# Editing a nanobody against an S1 motif protein

The target is an S1 motif domain-containing protein from Actinomycetes.

Target sequence: MSENSSWPQFVAAHAEGGVLDGVVARVLPFGAFVEVAPGIHGLLVTGAAEVPEAGTRLPVRIERIDVERRRFSLVKA

Starting nanobody, numbered sequentially along its chain: QWQLVESGGGLVQAGGSLRLSCTASGFTLSYRDVAWYRQTAGNEREWVAFISDDGNTAYAKSVKGRFTISRDNAKNTVYLQMNSLKPEDTAVYYCATFGYVGYEIIGEHWGQGTPVTVSS

Backbone model:
Amino acid sequence: MSENSSWPQFVAAHAEGGVLDGVVARVLPFGAFVEVAPGIHGLLVTGAAEVPEAGTRLPVRIERIDVERRRFSLVKA
Amino acid sequence: QWQLVESGGGLVQAGGSLRLSCTASGFTLSYRDVAWYRQTAGNEREWVAFISDDGNTAYAKSVKGRFTISRDNAKNTVYLQMNSLKPEDTAVYYCATFGYVGYEIIGEHWGQGTPVTVSS
């Protein structure tokens, strides 16, 4: 499959939602960036007590897509 | 030309409340995440609260249940309502905004800070 158009194809494929298999790429004080496809990351906001460790695999769901900024807000599925 | 200005700090008795404001000029907060940090002399800035561009919030353990962050995009402003204040909340409070590309934080802007003193 083509990887040179991944963002628009990813947005089109996931516009209706669904559960994605995510991997925590970067930990923040308030949550984490979670990779849901190669090079495609969303922000999971959790609060300090529930921040997952880097490398953690977890199911997530897209809450909102910001097409202009090429980012997603995520929730735990 | 781009500015974040914090306001609303001051002196307050323990158990009291203050509402801090963070207003942007020269740019819009509508598509930016905003966080509040605080700093005491000789220490690193400590994250306090976060609100995403779409309204998701998170709080440091030390303030959860007492502080509430909110945004009013029409006024280009983010608020921090601080209730049940303790002397340990004494600090200079800073708001910051940033954007992302992938997992890289870009375009950080910080305010000058607003001092808060909580007396016992």

All structures and binding effects here are computed, and only experiments could confirm them.

## Round 1: Y59W

Binder Tyr59, in CDR2, only grazes target Gly47 and Ala48. What does a larger tryptophan do here?

Prediction: The design ranks about the same, so the starting nanobody remains the parent, the design that receives the next edits. Trp59 grazes the same residues, and its extra ring apparently finds nothing to grip.

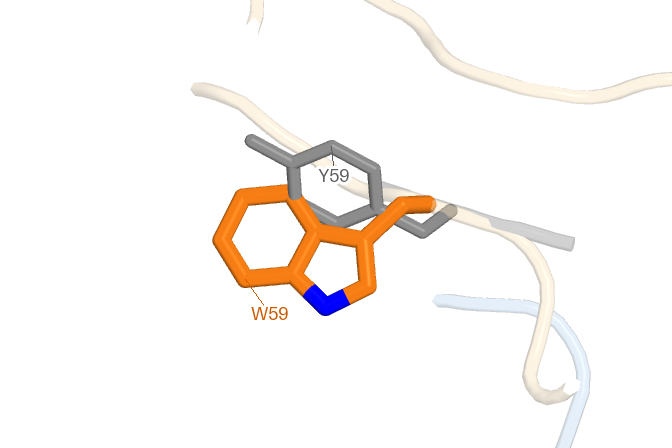
Y59W, with no target residue near enough to draw; close-ups show old side chains in gray, new ones in orange and target residues in blue. These views use one predicted model apiece and draw its polar contacts as dashes; some don't hold up in repeat predictions, and the text doesn't count them.

## Round 2: R32Y, D54F and Y103D

Binder Arg32 (CDR1) has no lasting contact, Asp54 (CDR2) lies against target Arg64, and binder Tyr103 (CDR3) meets target Arg26, Phe33 and His41. What if the first two become aromatic and the third acidic?

Prediction: Modelled binding is essentially unchanged, and the parent stays. Phe54 spreads across target Arg64, Ile65, Asp66, Phe72 and Ser73. Binder Asp103 loses packing against target Arg26 and Phe33, while binder Tyr32 finds no partner. A gain and a loss may cancel.

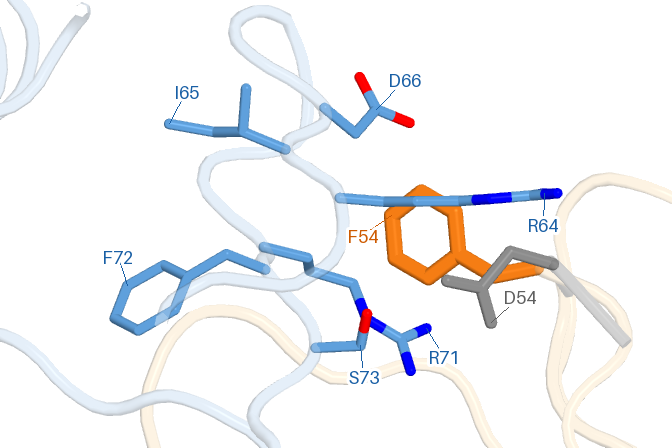
D54F with target Arg64, Ile65, Asp66, Arg71, Phe72 and Ser73.

## Round 3: F50E and Y59S

In the binder's CDR2, Phe50 rests on target Phe30, Leu43 and Val45, while Tyr59 skims target Gly47 and Ala48. How do glutamate and serine compare?

Prediction: The pair is predicted to impair binding and is dropped. No reliable bound arrangement emerges. Placing a charge against a hydrophobic patch is the likely cause, though neither edit is tested alone.

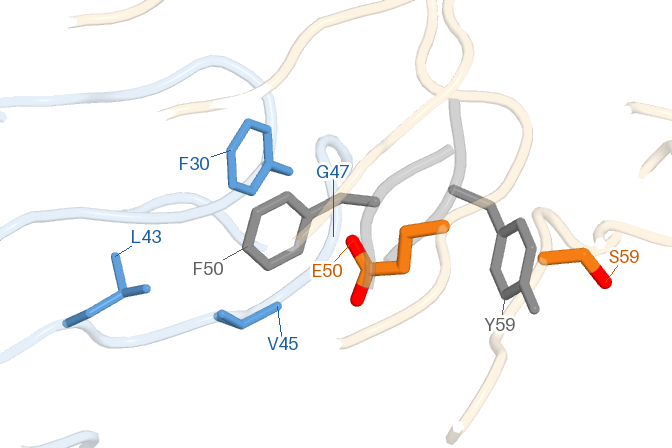
F50E and Y59S with target Phe30, Leu43, Val45 and Gly47.

## Round 4: Y100F and Y103D

Binder Tyr100, in CDR3, contacts target Phe33, Leu43 and Arg71, and binder Tyr103 covers target Arg26, Phe33 and His41. What if one loses its hydroxyl and the other becomes aspartate?

Prediction: The ranking hardly moves, leaving the parent in place. Phe100 keeps target Phe33 and Arg71, and binder Asp103 keeps only target His41. Binder Asp54 also comes near the like-charged target Glu63. The hydroxyl at position 100 seems dispensable.

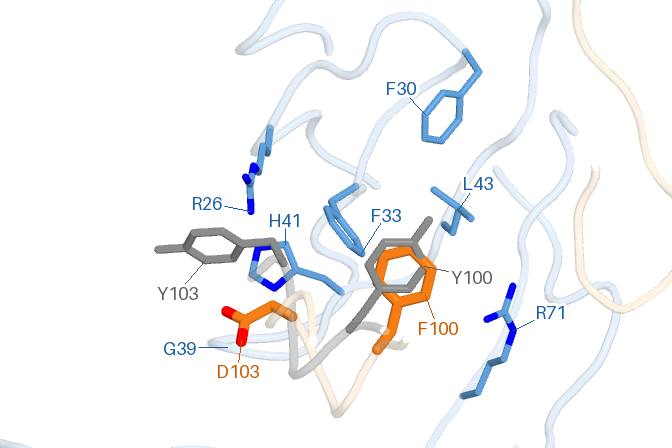
Y100F and Y103D with target residues including Arg26, Phe33, His41, Leu43 and Arg71.

## Round 5: Y103D

Binder Tyr103 has a backbone hydrogen bond with target Arg26 as well as its packing contacts. What does aspartate do on its own?

Prediction: Expected affinity stays level, and the edit is not kept. Asp103 retains that bond and touches target Phe33 and His41, suggesting that this position does not require a large ring.

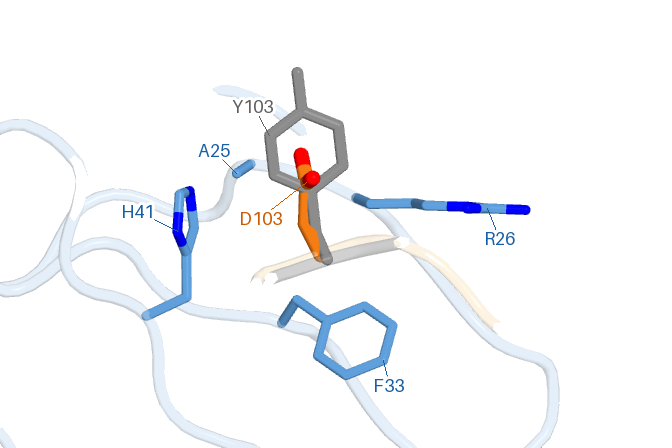
Y103D with target Ala25, Arg26, Phe33 and His41.

## Round 6: G99D

Binder Gly99, in CDR3, makes no consistent target contact. What follows from giving it an acidic side chain?

Prediction: The modelled interaction gets stronger, and G99D joins the parent. Asp99 forms a salt bridge with target Arg71. This charge pairing probably outweighs two side effects: binder Tyr31 leaves target Arg69, and binder Asp54 approaches target Glu63.

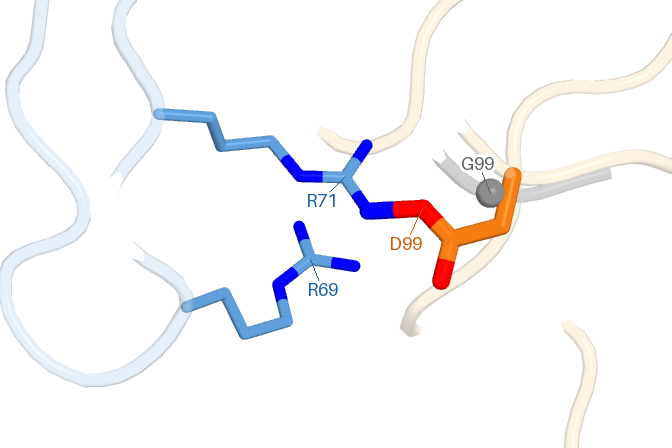
G99D with target Arg69 and Arg71.

## Round 7: Y59L, Y100Q and Y103F

Binder Tyr59 brushes target Gly47 and Ala48, while binder Tyr100 and Tyr103 both contact target Phe33, with the former also reaching target Leu43 and Arg71. How do leucine, glutamine and phenylalanine fare?

Prediction: This design ranks worse and is set aside. It cannot be placed on the target with confidence. Since phenylalanine is tolerated at 100 in round 4, losing that ring is a plausible but unisolated cause.

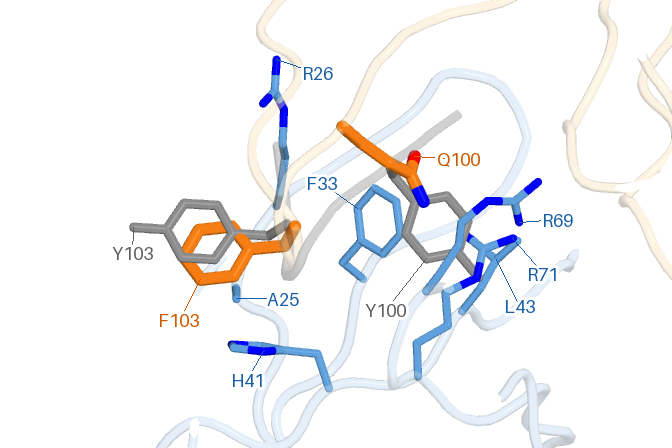
Y100Q and Y103F with target residues including Arg26, Phe33, His41, Leu43 and Arg71.

## Round 8: D33P and Y103N

Binder Asp33, in CDR1, now only skims target Leu43 and Arg71. Binder Tyr103 still lies against target Arg26, Phe33 and His41. What happens with proline and asparagine?

Prediction: Together the edits are expected to enhance affinity, and both carry forward. Asn103 touches target Phe33 and His41 and hydrogen-bonds to the histidine, while binder Pro33 has no stable contact. Target Arg69 regains binder Tyr31 but loses a salt bridge with binder Asp53. The new hydrogen bond may help, as may a stiffer CDR1, but the two effects cannot be separated.

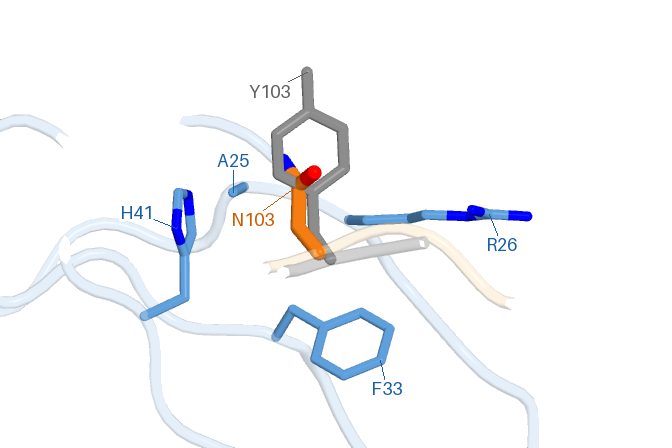
Y103N with target Ala25, Arg26, Phe33 and His41.

## Round 9: D54F

In this parent, binder Asp54 has a salt bridge with target Arg64 and a hydrogen bond to target Ser73. What comes of trading these for an aromatic ring?

Prediction: D54F is predicted to strengthen binding and enters the parent. Phe54 makes a backbone hydrogen bond with target Arg64 and nestles among target Arg64, Ile65, Asp66, Arg71, Phe72 and Ser73, although binder Tyr100 loses target Leu43. Broad packing seems worth more here than the polar links. In round 2, the accompanying edits or the different parent may have hidden this benefit.

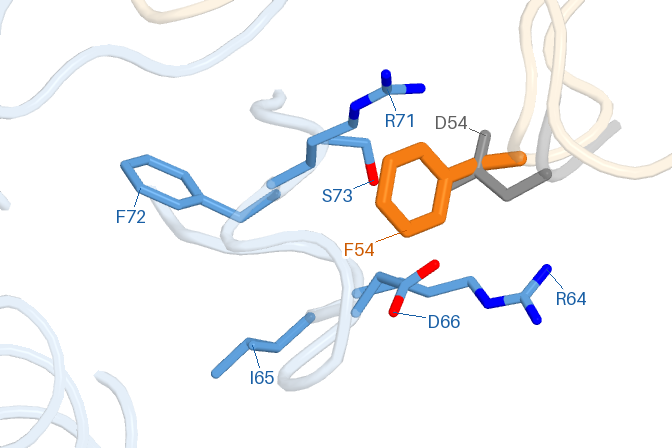
D54F with target Arg64, Ile65, Asp66, Arg71, Phe72 and Ser73.

## Round 10: R32Y and F98L

Binder Arg32 has no regular partner, whereas Phe98, in CDR3, leans on target Phe30. What do tyrosine and leucine do in their places?

Prediction: The modelled interaction gets weaker, so the parent stands. Leu98 scarcely reaches target Phe30, binder Tyr32 stays unengaged, and binder Ile105 loses target Phe33. Thinner packing on these target rings may explain the drop, but neither edit can be singled out.

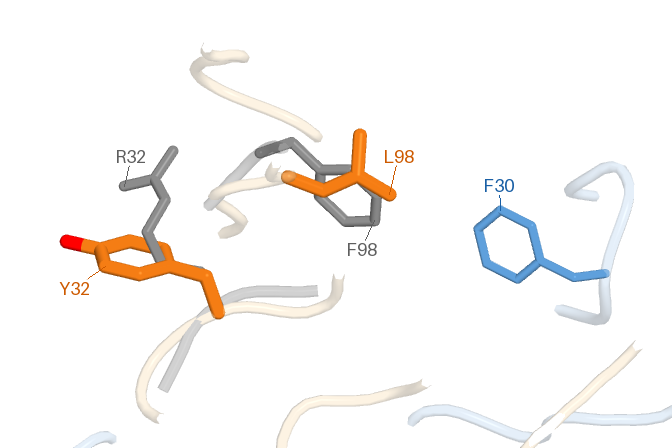
F98L and R32Y with target Phe30.

## Round 11: G55D and I105M

Binder Gly55, in CDR2, lacks a stable contact, and Ile105, in CDR3, sits against target Phe33. What is the effect of aspartate and methionine?

Prediction: Little changes in predicted binding, and neither edit is kept. Asp55 gains no partner, and Met105 still meets target Phe33. One hydrophobic side chain apparently substitutes for another.

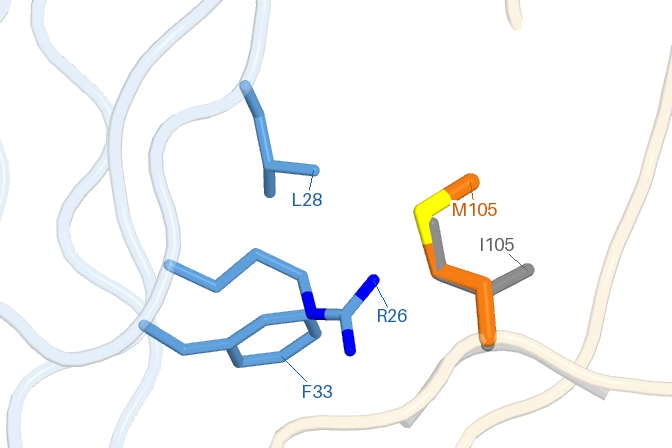
I105M with target Arg26, Leu28 and Phe33.

## Round 12: S30R, G55D and E104R

Binder Ser30 (CDR1) and Gly55 have no lasting contacts, and Glu104 (CDR3) just brushes target Arg26. What if all three change charge?

Prediction: The trio ranks better and is carried forward. The contacts do not explain why: binder Arg30 and Asp55 remain unengaged, and Arg104 only grazes target Arg26. Longer-range electrostatics or loop shape could contribute.

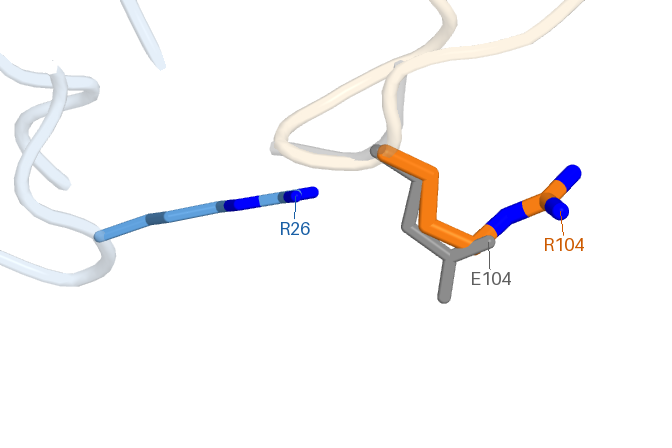
E104R with target Arg26.

## Round 13: F98L

Binder Phe98 still rests against target Phe30. How does leucine fare as the only edit?

Prediction: It ranks roughly level with the parent and is not adopted. Contact with target Phe30 fades, and binder Asn103 loses its backbone hydrogen bond with target Arg26. The drop in round 10 may therefore depend on R32Y, on the combination or on that earlier parent.

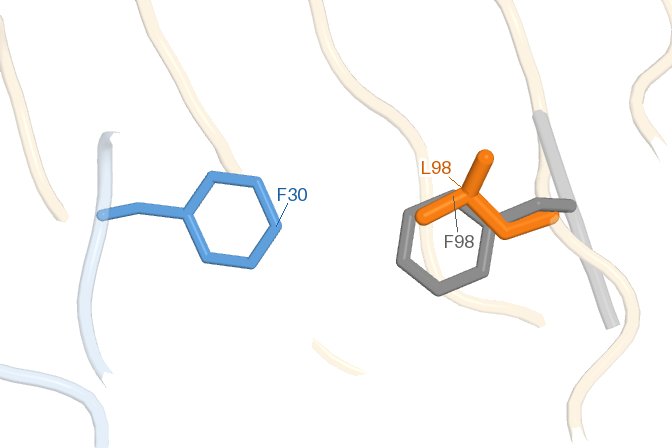
F98L with target Phe30.

## Round 14: T28P

Binder Thr28, in CDR1, has no persistent target contact. What does a rigid proline do there?

Prediction: Computed binding is much the same, and the parent is retained. Pro28 also stays off the target, and the loop seems to accommodate it.

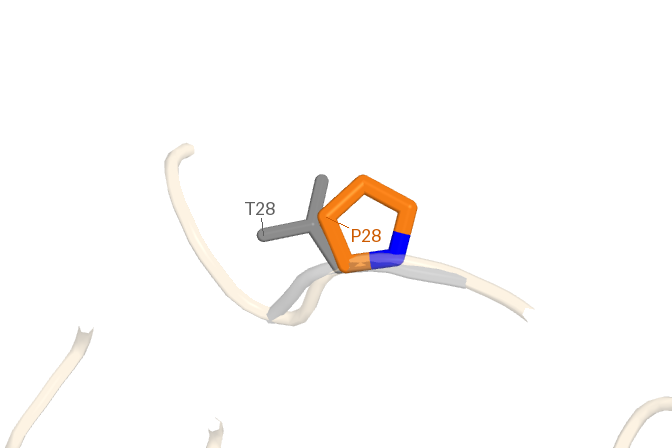
T28P, with no target residue near enough to draw.

## Round 15: L29I, T57P and G107I

Binder Leu29 (CDR1) and Gly107 (CDR3) have no regular partners, while Thr57 (CDR2) lightly touches target Val45. What happens with two isoleucines and a proline at 57?

Prediction: The combination is expected to reduce affinity and is discarded. Contacts at these positions are unchanged and offer no explanation. One possibility is that CDR3 needs the flexibility or small size of glycine.

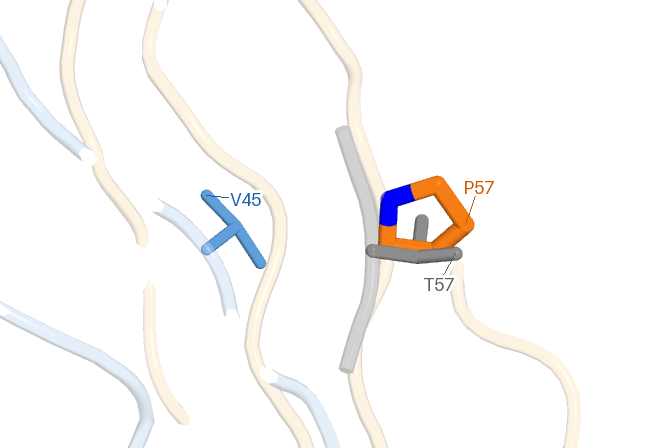
T57P with target Val45.

## Round 16: L29I, T57P and N103D

Binder Asn103 touches target Phe33 and hydrogen-bonds with target Arg26 and His41. What if it becomes aspartate, alongside the same edits to the binder's peripheral Leu29 and Thr57?

Prediction: No clear change in rank results, and the parent stays. Asp103 lies against target Ala25, Phe33 and His41 without those bonds, and binder Tyr31 loses a backbone hydrogen bond with target Arg71. Tolerance of L29I and T57P here points toward G107I in round 15, unless N103D compensates for them.

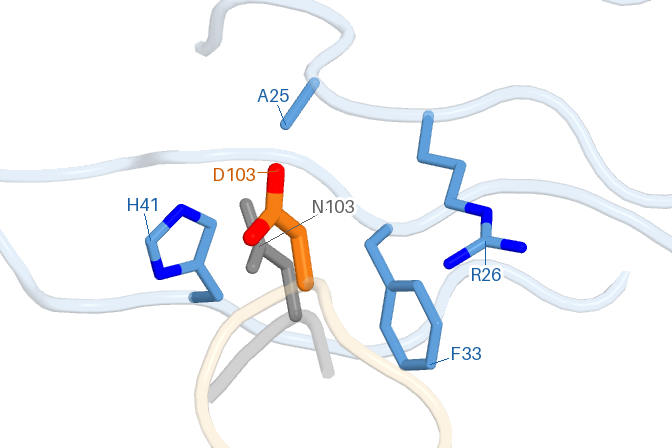
N103D with target Ala25, Arg26, Phe33 and His41.

## The final design: S30R, D33P, D54F, G55D, G99D, Y103N and E104R

The round 12 design is the best overall. It ranks far better than the start, and its interface is predicted with confidence.

Final sequence: QWQLVESGGGLVQAGGSLRLSCTASGFTLRYRPVAWYRQTAGNEREWVAFISDFDNTAYAKSVKGRFTISRDNAKNTVYLQMNSLKPEDTAVYYCATFDYVGNRIIGEHWGQGTPVTVSS

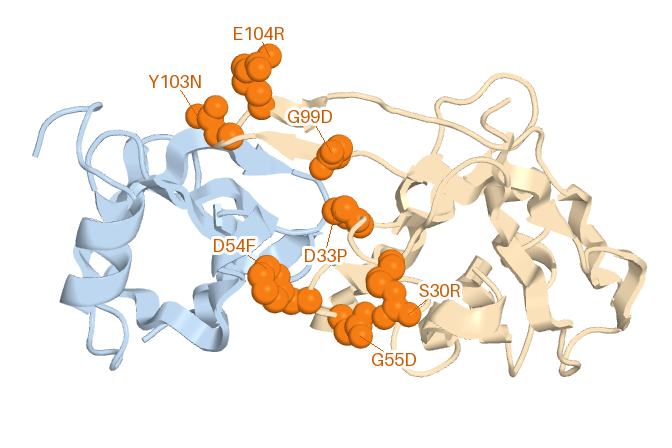
The final complex, with the target pale blue, the binder pale orange and side chains that differ from the start as orange spheres.

## What this target wants from a binder

The predictions favor aromatic side chains on several target patches. Binder Trp47 and Phe50 cover the area around target Phe30, helped by binder Phe98, where leucine can be tolerated. Binder Phe54 fits beside target Ile65 and Phe72. Target Phe33 takes a ring at binder position 100 and a hydrophobic side chain at 105.

Among polar contacts, the models favor acids at binder positions 53 and 99 facing target Arg71, with the benefit isolated only for Asp99. Binder Asn56 and Asn103 supply hydrogen bonds to target Glu63 and His41 respectively, although position 103 accepts several side chains.

The predictions argue against a charge at binder position 50, losing the ring at 100, adding bulk at 107 and pairing R32Y with F98L. Each of these cautions comes from combined edits, so blame for any single residue remains an inference.